Mutating a minibinder against a YkgJ family protein

The target is a YkgJ family cysteine cluster protein from Bacillota.

Target sequence: MGDLPCKGCKGLCCGPVPISERELRHIKKHIKKMPAKRRDSLKNQQRFLGTCIFFDEANDCCGIHPVRPAICRAFGHHQNLVCFRKPEAASAKTYYPDEKAVGTLSIDFTWKDFG

Starting binder sequence: SPFDTDFSNMSPKEVIEKSKEILEEAVDGGLTEEEMKKILKFLQNAFKKHGLSFIDFLYMHWQMRLNVLKRKAQ

Modelled complex:
């Protein structure tokens, strides 16, 4: 994926996203392996209301970047998921979900569910 | 109360616009993260009832955030 201008963006696209059961399991595994100091720092940040619980406000990046849900990986690169700050990164392709969602991250699954 | 909003006679476009208004008012009113989460769930259910996709919901939320940030930058 090409680079998006996320530095200084404050997570405009990092809102509640649907996740599959596979993605939920991967995120749980990733959080379990995270050093406790890093996990607590990410958990305790004050975020713009509705921002993804894993957005790293201090670094303007996804705090779970290696295990980002499919829609987050696709964001900014499809005509139906355009980044306002770099609209030219979008291709003519349309993003379609390829796995059944089991819930919405940051609404149905919060830090209570990840430890 | 945003939870008293009746979406049943709205078009999908009206649902999207009303939802942005509700969230912008919630942000301006200083609601907690837990209160905001309840509002987001309520709106997500309204979107589902009107045949709106999770992409529509994500864009609505994104537009709301952009609007709030633009106002606070003035």
């Amino acid at each position: 994926m090409g680079d998006l201008p996320c530095k200084g963006c404050k997570g405009l696209c990092c809102g509640p996203v649907p996740i599959s059961e596979r993605e939920l399991r991967h995120i749980k595994k990733h959080i379990k392996k995270m050093p406790a100091k890093r996990r607590d720092s990410l958990k305790n940040q004050q975020r713009f209301l509705g921002t993804c619980i894993f957005f790293d406000e201090a670094n303007d990046c996804c705090g779970i970047h290696p295990v980002r849900p499919a829609i987050c990986r696709a964001f900014g690169h499809h005509q139906n998921l355009v980044c306002f700050r770099k609209p030219e990164a979008a291709s003519a392709k349309t993003y379609y979900p390829d796995e059944k969602a089991v819930g919405t991250l940051s609404i149905d699954f919060t830090w209570k569910d990840f430890g | 109360s945003p939870f008293d909003t009746d979406f049943s006679n709205m078009s999908p476009k009206e649902v999207i616009e009303k939802s942005k208004e509700i969230l912008e008012e919630a942000v301006d009113g200083g609601l907690t993260e837990e209160e905001m989460k309840k509002i987001l769930k309520f709106l997500q259910n309204a979107f589902k009832k009107h045949g709106l996709s999770f992409i529509d919901f994500l864009y609505m939320h994104w537009q709301m955030r952009l609007n709030v940030l633009k106002r606070k930058a003035q």

All structures, and all gains, losses or ties in binding, are computed rather than measured.

In the starting design, the first baseline, binder Phe54 rests against target Pro18, Ile71, Tyr95 and Pro97. Would aspartate in place of Phe54 help or hurt the interaction? It is predicted to help. Aspartate keeps only the Pro18 contact, while binder Ile55 reaches target Tyr95 and binder Leu58 reaches target Pro16. These contacts do not readily explain the gain. This design becomes the baseline.

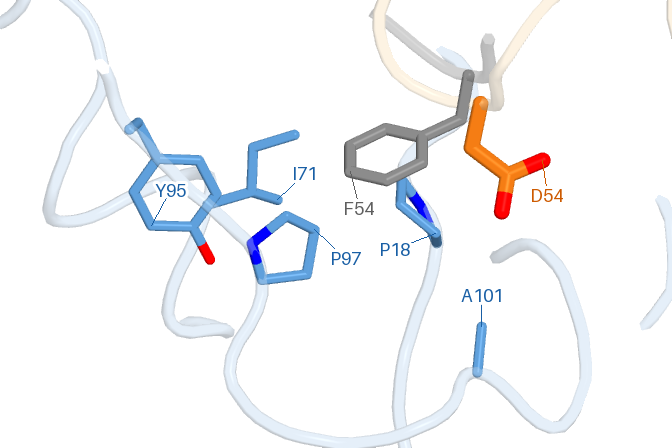
Aspartate (orange) in place of Phe54 (gray), with target Pro18, Ile71, Tyr95 and Pro97 in blue. Throughout, dashed lines are the polar contacts of just the one model drawn; some don't hold up in repeat predictions, and the text doesn't count them.

Binder Tyr59 touches target Leu81, and binder Arg65 lies against target Leu12 and Phe48 while hydrogen-bonding to Thr51 and the backbone of Lys10 and Gly11. With asparagine in place of Tyr59 and histidine in place of Arg65, does binding match, exceed or fall short of the baseline? Predicted binding far exceeds it. Asn59 hydrogen-bonds to the backbone of target Asn80, His65 keeps the packing without arginine's hydrogen bonds, and binder Glu33 gains a salt bridge to target Arg47. Either mutation could be responsible, and both are carried forward.

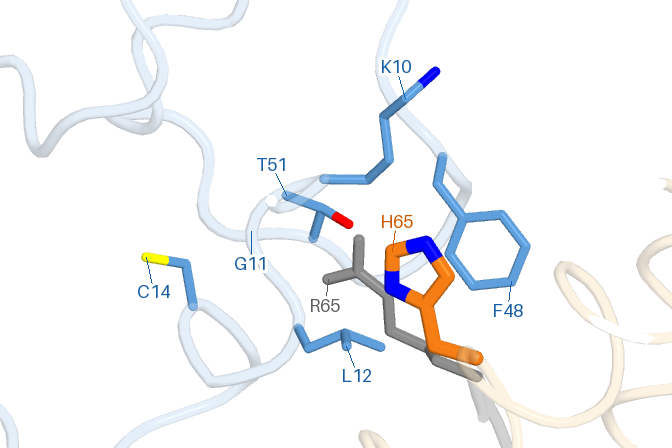
Histidine in place of Arg65, with target Lys10, Gly11, Leu12, Phe48 and Thr51.

Binder Gln44 hydrogen-bonds to target Thr104, and binder Leu69 touches target Leu12. Do asparagine in place of Gln44 and phenylalanine in place of Leu69 make the binder stickier? No, it is predicted to be much less sticky, so the baseline stays. Phe69 still touches Leu12, but Asn44 loses the hydrogen bond. The shorter amide may lack the reach, or the new ring may fit poorly.

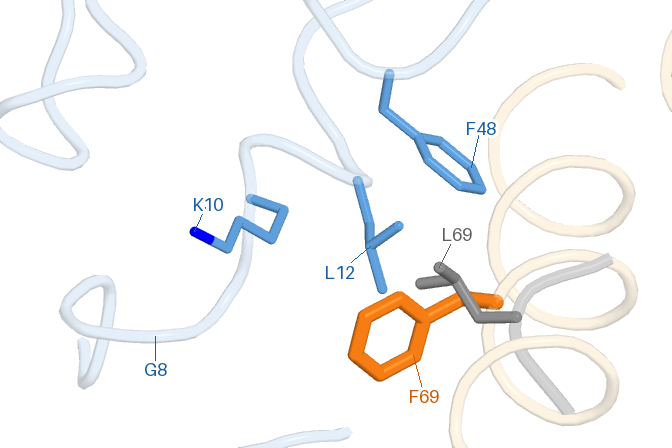
Phenylalanine in place of Leu69, with target Lys10, Leu12 and Phe48.

Binder Lys41 lies on target Ile107 and forms a salt bridge with Asp108, while binder Phe57 touches target Pro16. Would phenylalanine in place of Lys41 and tryptophan in place of Phe57 help or hurt? They hurt badly in the prediction, and neither is kept. Phe41 finds no lasting contact, Trp57 only grazes Pro16, and binder Leu58 loses target Gly15, Pro16 and Val17. Both the missing charge pair and the disturbed packing may contribute.

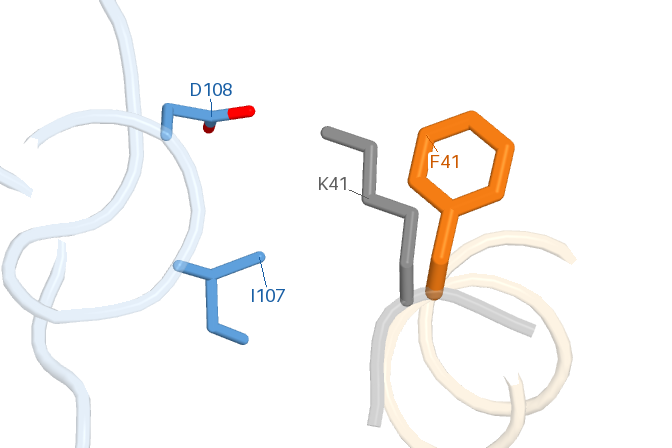
Phenylalanine in place of Lys41, with target Ile107 and Asp108.

Binder Leu40 touches target Ile107, and binder Trp62 sits against target Leu12, Phe75 and Phe84. Does a design with phenylalanine in place of Leu40 and asparagine in place of Trp62 retain, exceed or fall short of the baseline's binding? It is predicted to exceed it, and becomes the baseline. Phe40 spans target Leu49, Gly50 and Ile107. Asn62 touches target Leu12, Cys13 and Phe84 and hydrogen-bonds to the Leu12 backbone. The ring's wider reach and the new bond are both plausible causes.

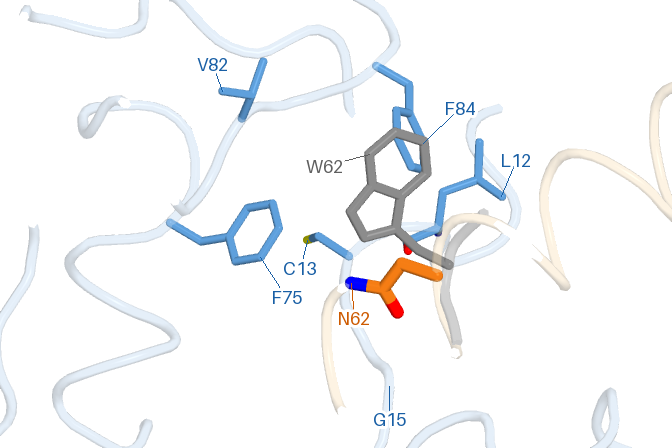
Asparagine in place of Trp62, with target Leu12, Cys13, Phe75 and Phe84.

Binder Leu23 touches target Leu49, and binder Lys37 touches target Ile107. Do alanine in place of Leu23 and methionine in place of Lys37 make the binder stickier? No, it is modelled as about equally sticky, and the baseline stands. Ala23 has no stable hold on the target, while Met37 keeps Ile107. Perhaps the Leu23 contact matters little, or the two effects cancel.

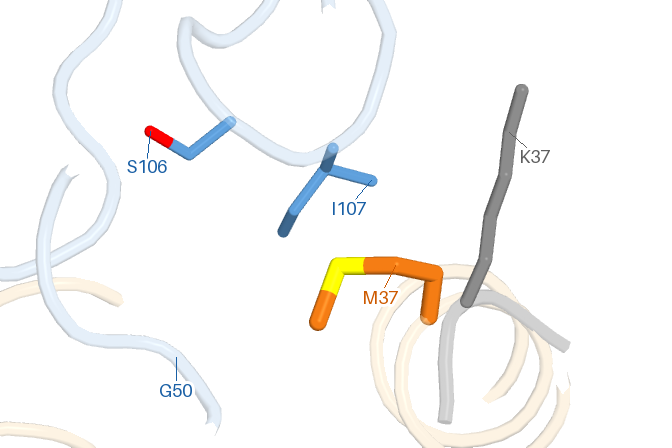
Methionine in place of Lys37, with target Gly50, Ser106 and Ile107.

Binder Asn62 meets target Leu12, Cys13 and Phe84, while binder Gln63 only brushes Phe84. Would histidine in place of Asn62 and leucine in place of Gln63 help or hurt? They are predicted to help, and both join the baseline. His62 gives up the backbone hydrogen bond to Leu12 but keeps the packing and adds target Phe75, and Leu63 settles against Phe84. Fuller coverage of this hydrophobic patch is a likely reason.

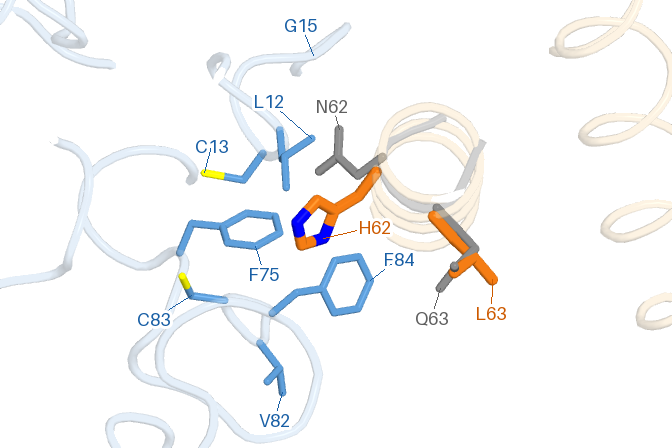
Histidine in place of Asn62 and leucine in place of Gln63, with target Leu12, Cys13, Phe75 and Phe84.

Binder Phe40 spans target Leu49, Gly50 and Ile107, and binder Asp54 touches target Pro18. With histidine in place of Phe40 and asparagine in place of Asp54, does binding match, exceed or fall short of the baseline? Computed binding falls far short, and both mutations are dropped. Asn54 still touches Pro18, but His40 keeps only Ile107, and binder His61 loses target Phe48 and its hydrogen bond to the Leu49 backbone. A smaller, more polar ring may suit this spot poorly, though the lost charge at 54 could also matter.

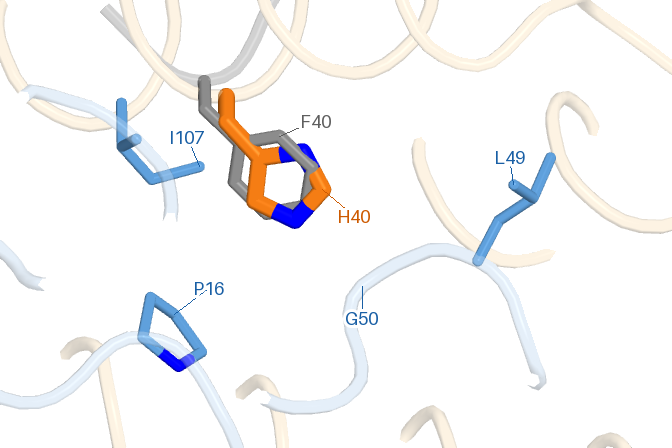
Histidine in place of Phe40, with target Pro16, Leu49, Gly50 and Ile107.

One helical turn from Phe40, binder Gln44 hydrogen-bonds to target Thr104. Do isoleucine in place of Phe40 and methionine in place of Gln44 make the binder stickier? No, the prediction is less sticky, so neither stays. Ile40 holds target Ile107 but not Leu49 or Gly50, and Met44 touches Thr104 without the hydrogen bond. Hydrophobicity alone seems not to replace what is lost.

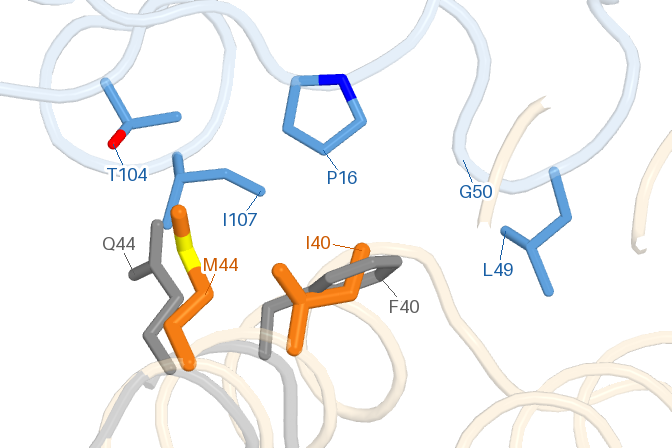
Isoleucine in place of Phe40 and methionine in place of Gln44, with target Leu49, Gly50, Thr104 and Ile107.

Binder Ala26 skims target Leu49, and binder Lys41 touches target Ile107 and pairs with Asp108. Would glutamate in place of Ala26 and glutamine in place of Lys41 help or hurt? Neither, really, by the prediction, and the baseline is unchanged. Glu26 remains at the fringe, while Gln41 keeps Ile107 and hydrogen-bonds to Asp108. A neutral polar partner can apparently stand in for the charged one.

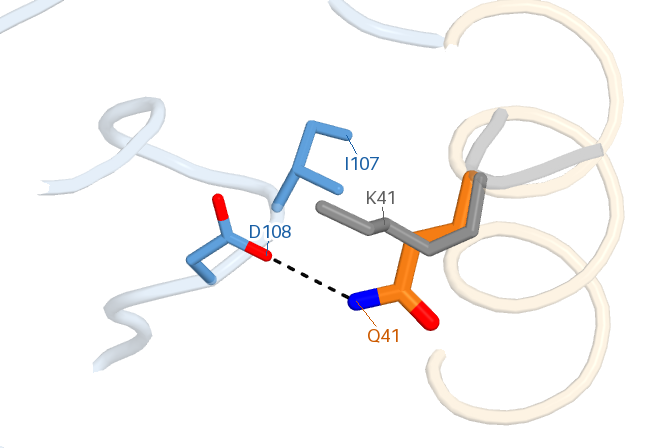
Glutamine in place of Lys41, with target Ile107 and Asp108.

Binder Phe40 reaches from target Leu49 to Ile107, and binder Leu63 rests on target Phe84. Does a design with tyrosine in place of Phe40 and arginine in place of Leu63 retain, exceed or fall short of the baseline's binding? It is expected to fall short, and is set aside. Tyr40 trades Leu49 for target Pro16, while Arg63 still touches Phe84. The hydroxyl may shift the ring, or a charge may suit the Phe84 patch less well.

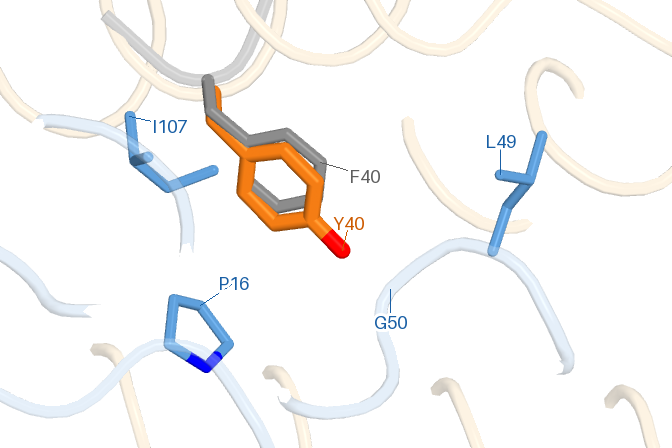
Tyrosine in place of Phe40, with target Pro16, Leu49, Gly50 and Ile107.

Binder Met36 and Phe40 both touch target Leu49. Do leucine in place of Met36 and methionine in place of Phe40 make the binder stickier? No, it is computed to be less sticky, and the baseline holds. Leu36 keeps Leu49, but Met40 touches only target Ile107. A flexible chain probably covers this surface less well than a flat ring.

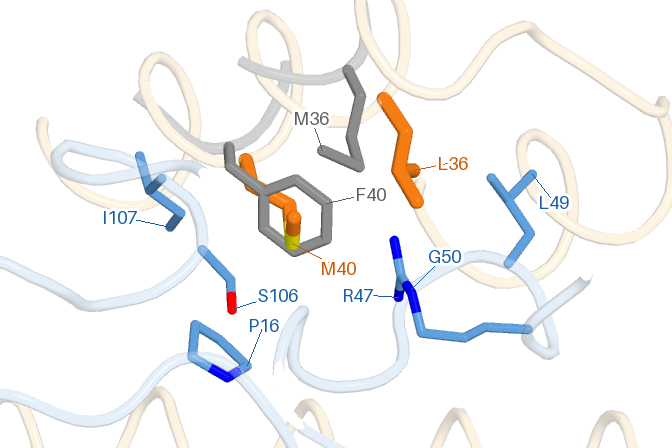
Leucine in place of Met36 and methionine in place of Phe40, with target Leu49, Gly50 and Ile107.

Binder His61 sits against target Pro16, Phe48 and Gly50 and hydrogen-bonds to the Leu49 backbone, sharing those last two residues with binder Phe40. Would tryptophan in place of Phe40 and serine in place of His61 help or hurt? They are predicted to hurt greatly, and are discarded. Trp40 exchanges Leu49 for Pro16, as tyrosine does, and Ser61 hardly reaches the target. Serine is probably too small to do histidine's job, though the bulkier ring may share the blame.

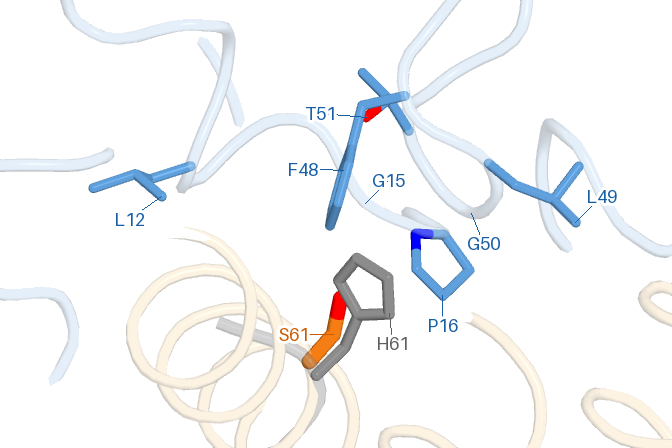
Serine in place of His61, with target Pro16, Phe48, Leu49 and Gly50.

Binder His62 touches target Leu12, Cys13, Phe75 and Phe84, and binder His65 touches target Lys10, Leu12 and Phe48. With threonine in place of His62 and tyrosine in place of His65, does binding match, exceed or fall short of the baseline? Modelled binding falls short, so both histidines stay. Thr62 and Tyr65 gain hydrogen bonds to the target backbone at Leu12 and Lys10, respectively, but Thr62 loses Cys13 and Phe75. The lost packing may outweigh the new bonds.

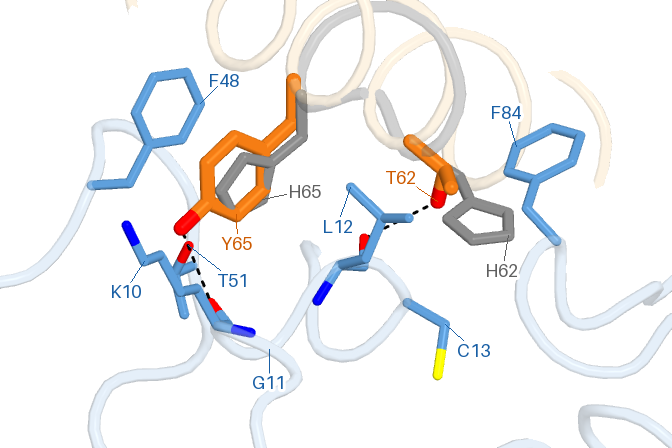
Threonine in place of His62 and tyrosine in place of His65, with target Lys10, Leu12, Cys13, Phe48 and Phe84.

Binder Phe40 covers target Leu49, Gly50 and Ile107, and binder Leu58 nestles among target Gly15, Pro16, Val17, Ile71 and Phe75. Do leucine in place of Phe40 and phenylalanine in place of Leu58 make the binder stickier? No, it is predicted to be far less sticky, and neither is kept. Leu40 retains only Ile107, while Phe58 swaps Gly15 and Pro16 for target Cys13 and Leu81. There may be too little side chain at 40 and too much at 58.

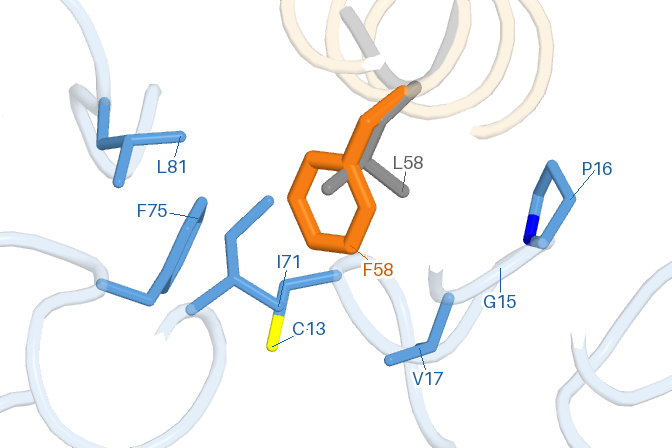
Phenylalanine in place of Leu58, with target Gly15, Pro16, Val17, Ile71 and Phe75.

Binder Val27 lies against target Phe48 and Leu49. Would phenylalanine in place of Val27 help or hurt? It hurts predicted binding severely, so valine stays. Phe27 touches the same residues, but binder Leu23 and Phe40 lose Leu49, and binder His61 loses Phe48. The large ring probably crowds its neighbours off the target.

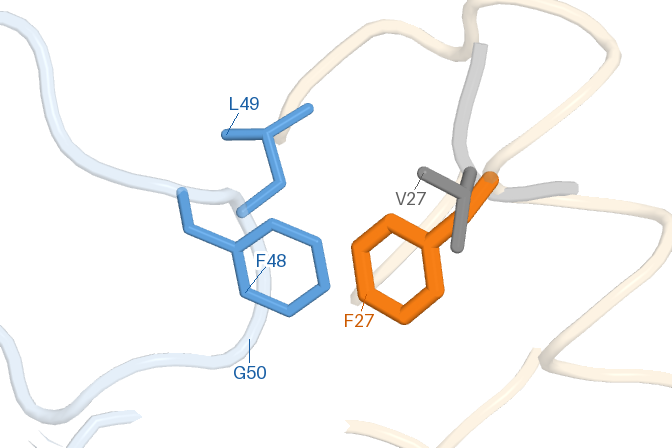
Phenylalanine in place of Val27, with target Phe48, Leu49 and Gly50.

Binder Met36 touches target Leu49, and binder Phe57 touches target Pro16. Does a design with glycine in place of Met36 and valine in place of Phe57 retain, exceed or fall short of the baseline's binding? It is predicted to fall short, and is not carried forward. Both contacts become marginal, and binder His61 loses target Phe48. The smaller residues likely leave gaps, and glycine may also loosen its helix.

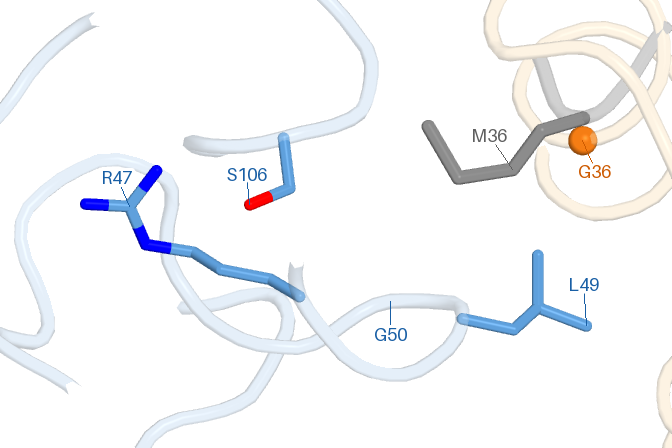
Glycine in place of Met36, with target Arg47, Leu49, Gly50 and Ser106.

In this baseline, binder Lys37 only grazes target Ile107, and binder Asp54 touches target Pro18. Do methionine in place of Lys37 and phenylalanine in place of Asp54 make the binder stickier? No, it is modelled as much less sticky, and the baseline stays. Met37 rests on Ile107, and Phe54 touches target Pro18, Ala101 and Thr104, but binder Lys41 loses its salt bridge to target Asp108. Phe54 is the likelier cause, since it also fares worse than aspartate when that is the only difference.

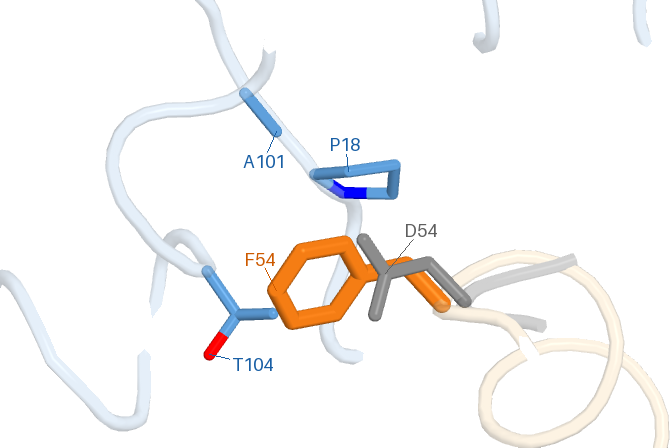
Phenylalanine in place of Asp54, with target Pro18, Ala101 and Thr104.

The best design overall carries Phe40, Asp54, Asn59, His62, Leu63 and His65. It is predicted to bind far better than the start, and its interface is modelled with confidence.

Final binder sequence: SPFDTDFSNMSPKEVIEKSKEILEEAVDGGLTEEEMKKIFKFLQNAFKKHGLSDIDFLNMHHLMHLNVLKRKAQ

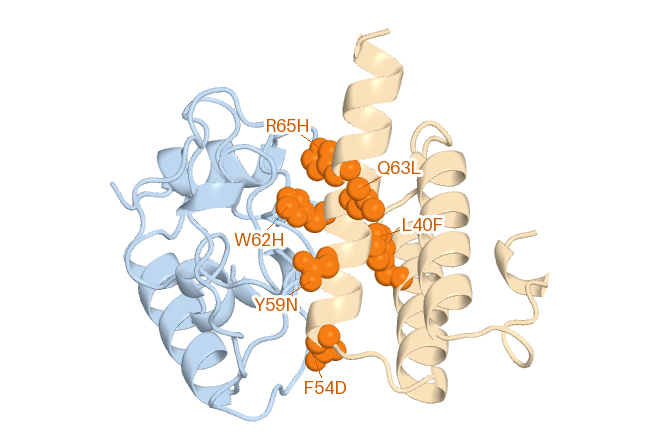
The final complex, with the target pale blue, the binder pale orange and the side chains that differ from the start as orange spheres.

The predictions favor a binder whose third helix fits closely against the target's loops. That means leucine at 58 against target Pro16, Val17 and Ile71, histidines at 61, 62 and 65 across target Phe48, Leu12 and Phe75, and leucine at 63 on target Phe84. Small polar residues suit the start of that helix, with aspartate at 54 and asparagine at 59, the latter bonding to the target backbone. On the second helix, they favor phenylalanine at 40 to bridge target Leu49 and Ile107, lysine or glutamine at 41 for target Asp108, and glutamine at 44 for target Thr104. On the first, a compact valine at 27 suits target Phe48 and Leu49.

The clearest things to avoid are phenylalanine at binder positions 27 and 54, where single mutations isolate the effect. The other lessons rest on paired mutations and are less certain. Every design that replaces binder Phe40 is predicted to bind more weakly, as is every one that takes binder His61 off target Phe48. The predictions also disfavor stripping down the side chains at binder positions 36 and 61, enlarging those at 57 and 58, and giving up the polar contacts at 41 and 44.